The starting design was an antibody Fv modelled against a LytTR family DNA-binding domain-containing protein from Agathobacter sp., which it met mainly through CDR-H2, CDR-H3 and CDR-L3. All structures here were computed, and gains, losses and ties in binding were likewise decided by calculation rather than experiment.

The target: MPYNDIMYIEKNGHDVILHTTSNVFVERISLNEISKRLPVFFIRAHKSYIVNINKVLSLRINELFLPNNVTIPVSRSYLTNIKKKLLEIAR

The starting design: VH: EVQLVESGGGLVQPGGSLRLSCAASGFTFSDYNMNWVRQAPGKGLEWVGFIVNKAEFDTTEYSTSVKGRFTISRDNSKNTLYLQMNSLRAEDTAVYYCARENEDGAFDFWGQGTLVTVSS VL: DIQMTQSPSSLSASVGDRVTITCRASSSVSSVHWYQQKPGKAPKLLIYDKSKLQSGVPSRFSGSGSGTDYTLTISSLQPEDFATYYCQQTYSVVVTFGQGTKLEIK

Numbering is sequential along each chain, and binder residues are marked VH or VL. The target's Arg76, in a loop, lay at the centre of the site. It formed a salt bridge with VH Glu101, hydrogen-bonded to VH Asn35 and the backbone of VL Val93, and lay against VH Phe50 and VL Val95. In the adjoining helix, the target's Thr80 and Asn81 met VH Thr59 and VH Phe57, respectively. Elsewhere, VL Tyr91 rested on the target's Ile61 and Asn62, while the target's Lys47 paired with VH Asp104 but also sat near the like-charged VL Lys52.

Round 1 combined VH Glu103Asp with VL Val93Ser, and predicted affinity was lower. VH Glu103, in CDR-H3, had only grazed the target's Lys47. VL Val93, in CDR-L3, had leaned on the target's Leu79 as well as bonding to Arg76. Serine offers less nonpolar surface to a leucine, which may have mattered, but the variant could not be placed reliably and neither replacement could be singled out.

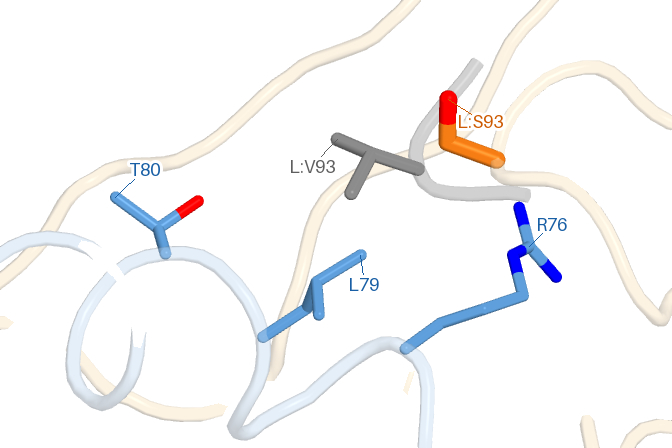
VL Val93Ser near the target's Arg76, Leu79 and Thr80, with the old side chain gray, the new one orange and the target's residues blue. In every panel, a dashed line is a polar contact in that particular model; the text goes by what most predictions agree on, which may be fewer bonds.

In round 2, VH Phe50Asp and VL Ser92Pro together lowered predicted affinity. The ring of VH Phe50, in CDR-H2, had covered the target's Arg76 and Ser77, while VL Ser92 had brushed Asn62 and Arg76. No dependable binding arrangement emerged. Aspartate could complement an arginine's charge but lacks the ring's broad face, and proline restricts a loop's backbone, so either might have been responsible.

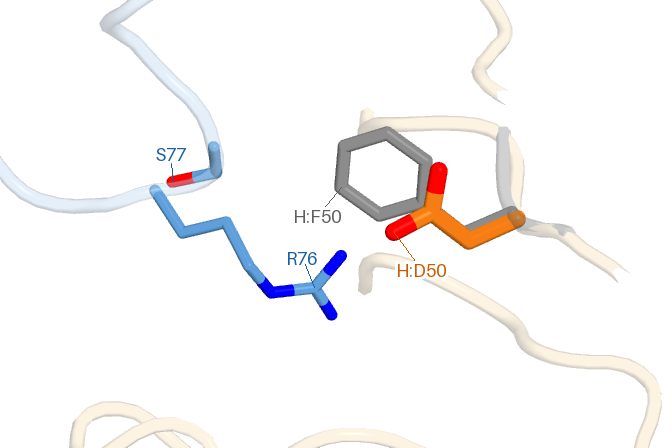
VH Phe50Asp by the target's Arg76 and Ser77, with the variant laid onto the earlier design's pose.

Round 3 tried VH Phe57Trp alone, and predicted affinity fell. The phenylalanine, in CDR-H2, had rested against the target's Asn81. Tryptophan is larger and adds a hydrogen-bond donor, but the variant's position was too uncertain to show how that ring was accommodated in this design.

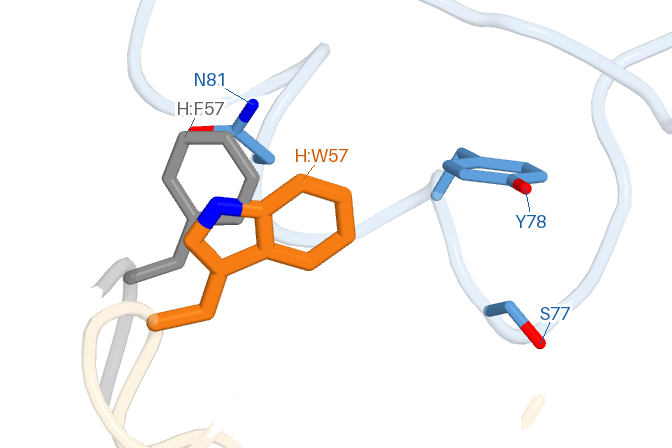
VH Phe57Trp near the target's Ser77, Tyr78 and Asn81.

VL Tyr91Arg, in round 4, also gave lower predicted affinity. The tyrosine, in CDR-L3, had lain across the target's Ile61 and Asn62, with its backbone hydrogen-bonded to the latter. A flexible, charged chain may have been a poor substitute for the ring in this setting, though no trustworthy pose was available to check.

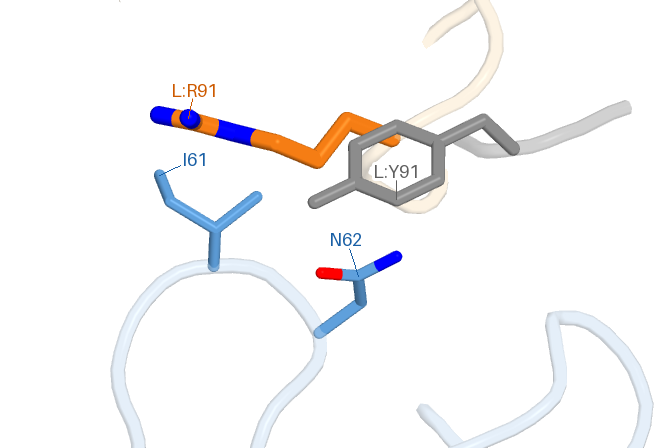
VL Tyr91Arg beside the target's Ile61 and Asn62.

Round 5 paired VH Gly105Asp with VL Val95Ala, and predicted affinity rose. VH Gly105, in CDR-H3, had made no lasting contact, whereas the aspartate settled against the target's Arg76. Meanwhile, the alanine in CDR-L3 only skimmed that arginine, where valine had pressed on it. An extra acidic group near a positive charge was a plausible benefit, though the replacements were not tested apart. Both were carried forward in the best design so far.

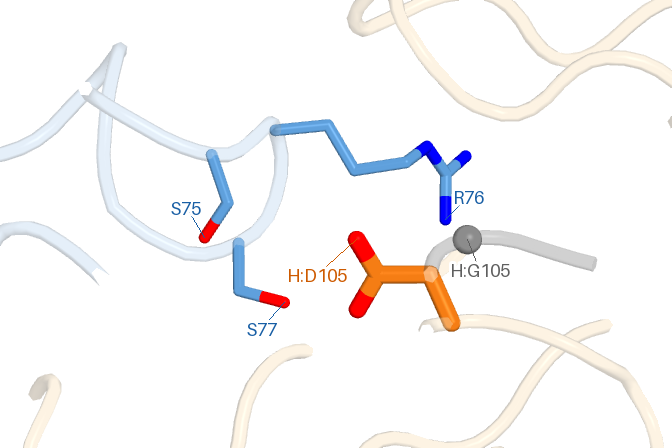
VH Gly105Asp near the target's Ser75, Arg76 and Ser77.

Round 6 added VH Phe57Trp and VL Tyr91Arg to that design, and predicted affinity was far lower. VH Phe57 had by then only a glancing contact with the target's Asn81, while VL Tyr91 still lay against Asn62 and bonded to it. The variant had no reliable placement, so contacts could not explain the size of the drop.

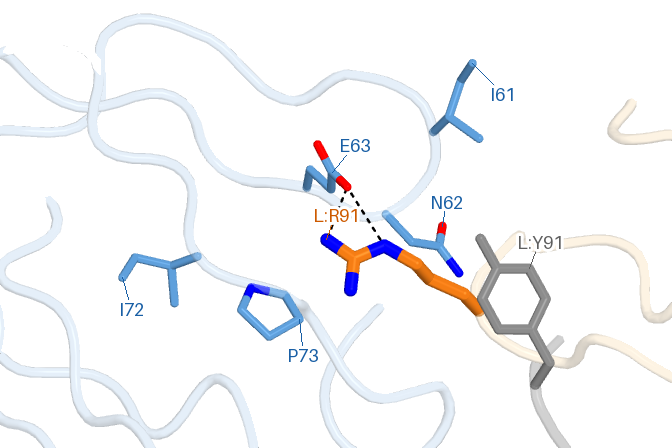
VL Tyr91Arg near the target's Ile61, Asn62, Glu63, Ile72 and Pro73.

With VH Val52Arg in round 7, predicted affinity became far higher. The valine, in CDR-H2, had rested on the target's Ser77, while the longer arginine hydrogen-bonded to the backbone of the target's Arg76. Its neighbours engaged too: the backbone of VH Ala55 bonded to the target's Asn81, and VH Glu56 lay against Ser77 and bonded to the backbone of Leu79. A bond from VH Glu61 to the target's Thr80 was lost, as was the contact between VL Val93 and Leu79. The gain therefore probably reflected a reseating of CDR-H2 against the helix, beyond the arginine's own bond. This became the best design so far.

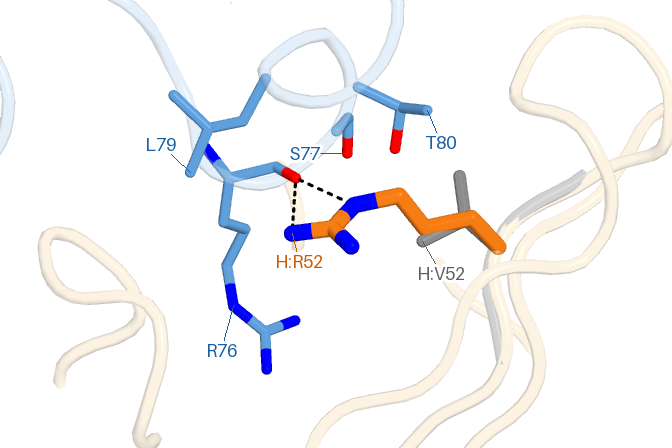
VH Val52Arg near the target's Arg76, Ser77, Leu79 and Thr80, with the old binder laid onto the new pose.

Round 8 introduced VH Glu101Phe and VL Val93Asp, and predicted affinity dropped sharply. VH Glu101, in CDR-H3, had supplied a salt bridge to the target's Arg76 and a hydrogen bond to Ser77, neither of which a phenylalanine side chain can make. VL Val93 had bonded to Arg76 through its backbone. Losing the charge pair was a likely cause, but the aspartate may have contributed, and the variant could not be positioned with confidence.

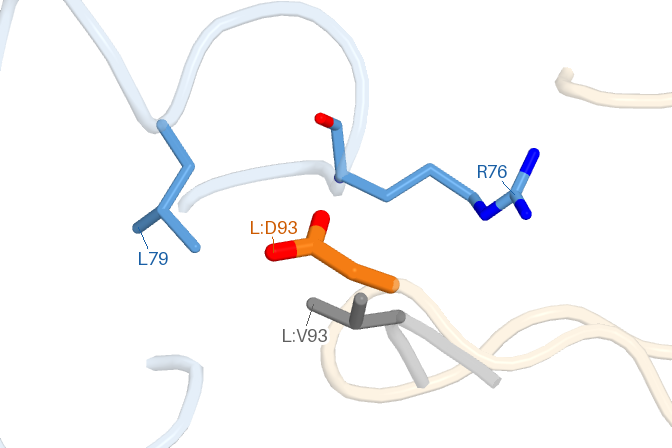
VL Val93Asp near the target's Arg76 and Leu79, with the variant laid onto the earlier design's pose.

In round 9, VH Phe57Trp with VH Thr59Asn left predicted affinity lower. The tryptophan kept the phenylalanine's contact with the target's Lys84 and added a hydrogen bond to Asn81. However, VH Thr59, also in CDR-H2, had both fitted against the target's Thr80 and hydrogen-bonded to it, and asparagine hardly reached that residue. This loss may have outweighed whatever the larger ring offered.

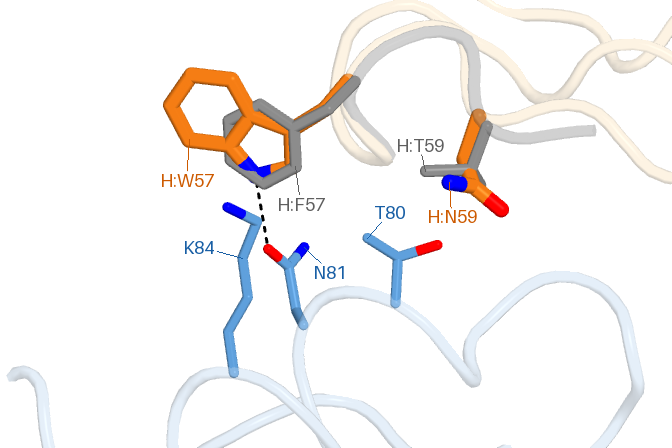
VH Phe57Trp and VH Thr59Asn near the target's Thr80, Asn81 and Lys84.

Round 10 tested VL Asp49Phe and VL Tyr91Trp, which reduced predicted affinity. At VL position 49, in CDR-L2, both side chains made only marginal contact with the target's Lys47. The tryptophan lost the tyrosine's backbone bond and close fit to the target's Asn62, merely brushing it and Pro73. Either a poorly seated ring or the removal of an acid near a lysine could have accounted for the result.

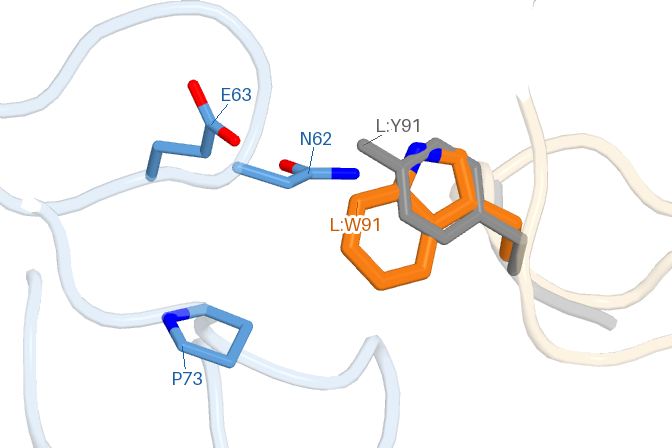
VL Tyr91Trp near the target's Asn62, Glu63 and Pro73.

VL Val93Ile, in round 11, left predicted affinity about the same. The backbone bond to the target's Arg76 survived, and the longer side chain reached Leu79, but VH Asp105 no longer lay against Arg76. One contact apparently offset the other, and valine was retained.

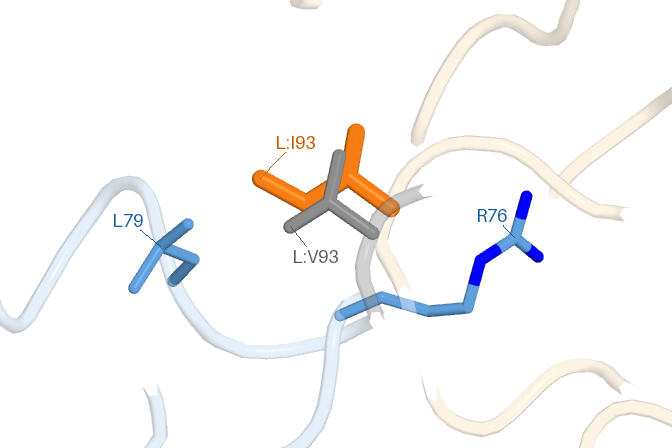
VL Val93Ile beside the target's Arg76 and Leu79.

Round 12 returned to VH Phe57Trp with VL Tyr91Arg, and predicted affinity was higher. The tryptophan spanned the target's Thr80 and Lys84 and hydrogen-bonded to Asn81, where phenylalanine had met only Lys84. The arginine stayed against the target's Asn62 and donated hydrogen bonds to the backbone of Asn62 and Val74. The same pair had fared far worse in round 6, and the only sequence difference was VH Arg52. That residue presumably established a pose in which these side chains could find partners. Both replacements joined the best design so far, with their separate shares unresolved.

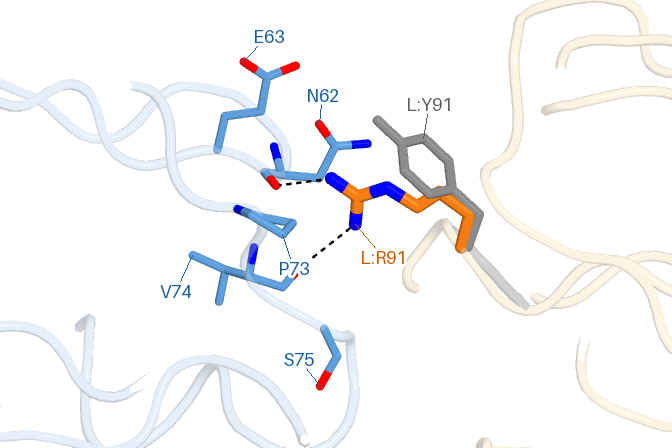
VL Tyr91Arg near the target's Asn62, Glu63, Pro73, Val74 and Ser75.

Round 13 brought VH Ala55Ser and VL Asp49Glu, with little change in predicted affinity. VH position 55 bonded to the target's Asn81 through its backbone, which serine preserved. VL Asp49 by now formed a salt bridge with the target's Lys47, and glutamate did likewise. VH Trp57 lost its contact with the target's Thr80 at no clear net cost. Neither replacement was kept.

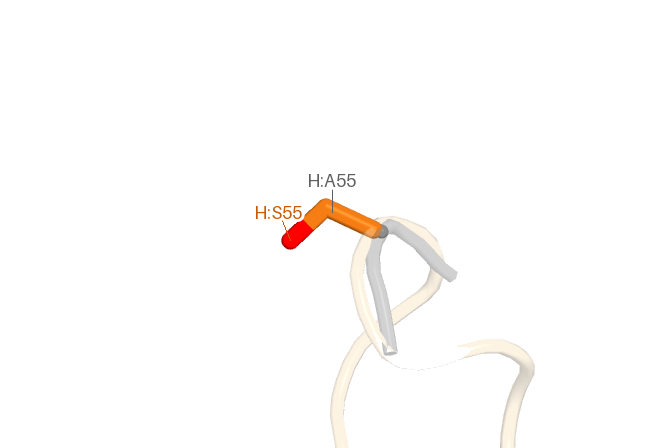
VH Ala55Ser, with no target residue close enough to be drawn.

In round 14, VH Asp105Glu and the reversion VL Arg91Tyr held predicted affinity roughly level. Glutamate retained the aspartate's contacts with the target's Arg76 and Ser77, adding bonds to Ser75 and the backbone of Ser77, although VH Glu101 lost its own bond to Ser77. Tyrosine still engaged the target's Asn62 but gave up the bond to Val74. Gains and losses may have cancelled, and the best design so far stood.

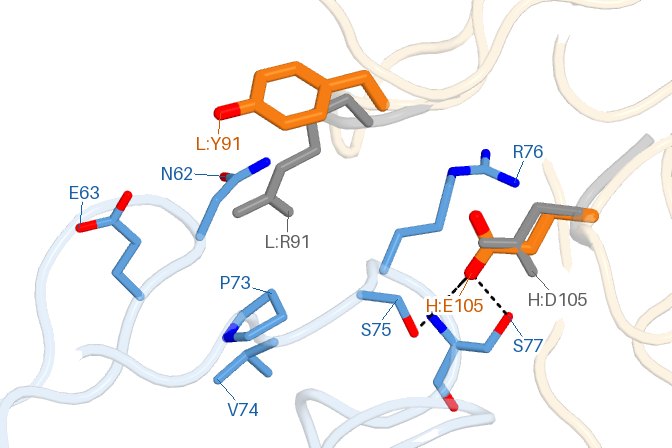
VH Asp105Glu and VL Arg91Tyr near the target's Asn62, Glu63 and Pro73 through Ser77.

Round 15 combined VH Glu56Gln and VL Thr90Ser, and predicted affinity declined. VH Glu56 had hydrogen-bonded to the backbone of the target's Leu79, Thr80 and Asn81, with further bonds to the latter two. Glutamine occupied much the same space but kept only the bonds to the backbone of Thr80 and Asn81. VL position 90, in CDR-L3, scarcely met the target's Arg76 in either form. New links from VH Arg52 to the target's Thr80 and from VL Arg91 to Glu63 came at the expense of VH Trp57's contact with Thr80 and VL Arg91's bond to Val74. A carboxylate suits the exposed backbone NH groups at the start of a helix, so its loss was the likelier, though unisolated, cause.

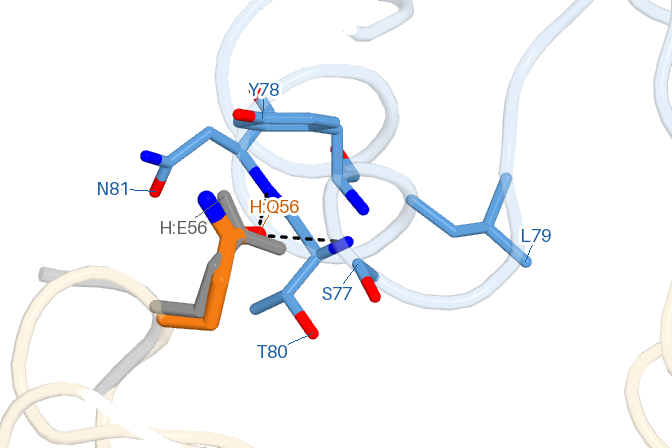
VH Glu56Gln by the target's Ser77, Tyr78, Leu79, Thr80 and Asn81.

VH Thr59Asn alone, in round 16, made predicted affinity far lower. Asparagine remained against the target's Thr80 but lost threonine's hydrogen bond, and VL Arg91 lost its bond to the backbone of the target's Val74. Together with round 9, this suggested that the position needed threonine's precisely placed hydroxyl, which another small polar group did not reproduce.

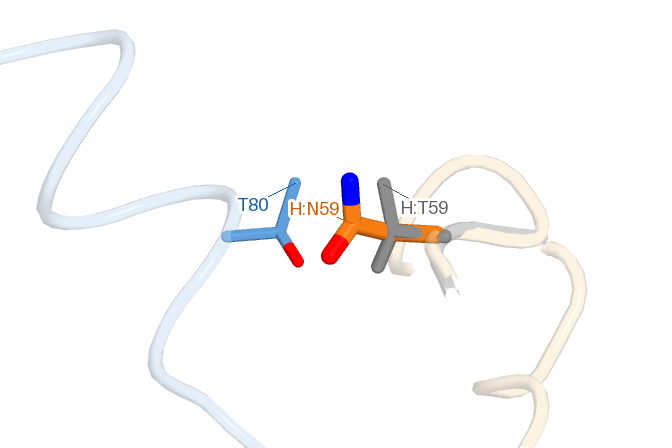
VH Thr59Asn beside the target's Thr80.

The best design overall came from round 12 and carried VH Val52Arg, Phe57Trp and Gly105Asp with VL Tyr91Arg and Val95Ala. Its interface was modelled with confidence, and its predicted affinity was far higher than the starting design's.

Its sequence: VH: EVQLVESGGGLVQPGGSLRLSCAASGFTFSDYNMNWVRQAPGKGLEWVGFIRNKAEWDTTEYSTSVKGRFTISRDNSKNTLYLQMNSLRAEDTAVYYCARENEDDAFDFWGQGTLVTVSS VL: DIQMTQSPSSLSASVGDRVTITCRASSSVSSVHWYQQKPGKAPKLLIYDKSKLQSGVPSRFSGSGSGTDYTLTISSLQPEDFATYYCQQTRSVVATFGQGTKLEIK

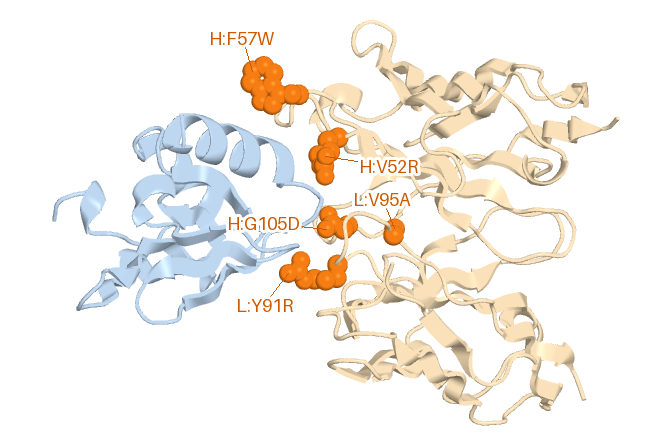
The whole final complex, with the target pale blue, the binder pale orange and side chains that differ from the start as orange spheres.

For this target, the predictions favored a binder that surrounded the Arg76–Ser77 loop and gripped the helix beyond it. At the loop, that meant acidic side chains at VH 101 and 105, an aromatic face at VH 50, and an arginine at VH 52 reaching the target's backbone. At the helix, it meant a carboxylate at VH 56, threonine at VH 59 and, once VH Arg52 was present, tryptophan at VH 57. On the flanks, acids at VH 104 and VL 49 met the target's Lys47, and VL Arg91 bonded to the target's backbone at Asn62 and Val74, though tyrosine did about as well alongside VH Glu105. Valine or isoleucine served at VL 93.

The predictions argued most directly against asparagine at VH 59, and against adding VH Trp57 or VL Arg91 without VH Arg52. Paired replacements also counselled against removing the acids at VH 56 and 101 or the ring at VH 50, and against polar residues at VL 93, proline at VL 92 or tryptophan at VL 91.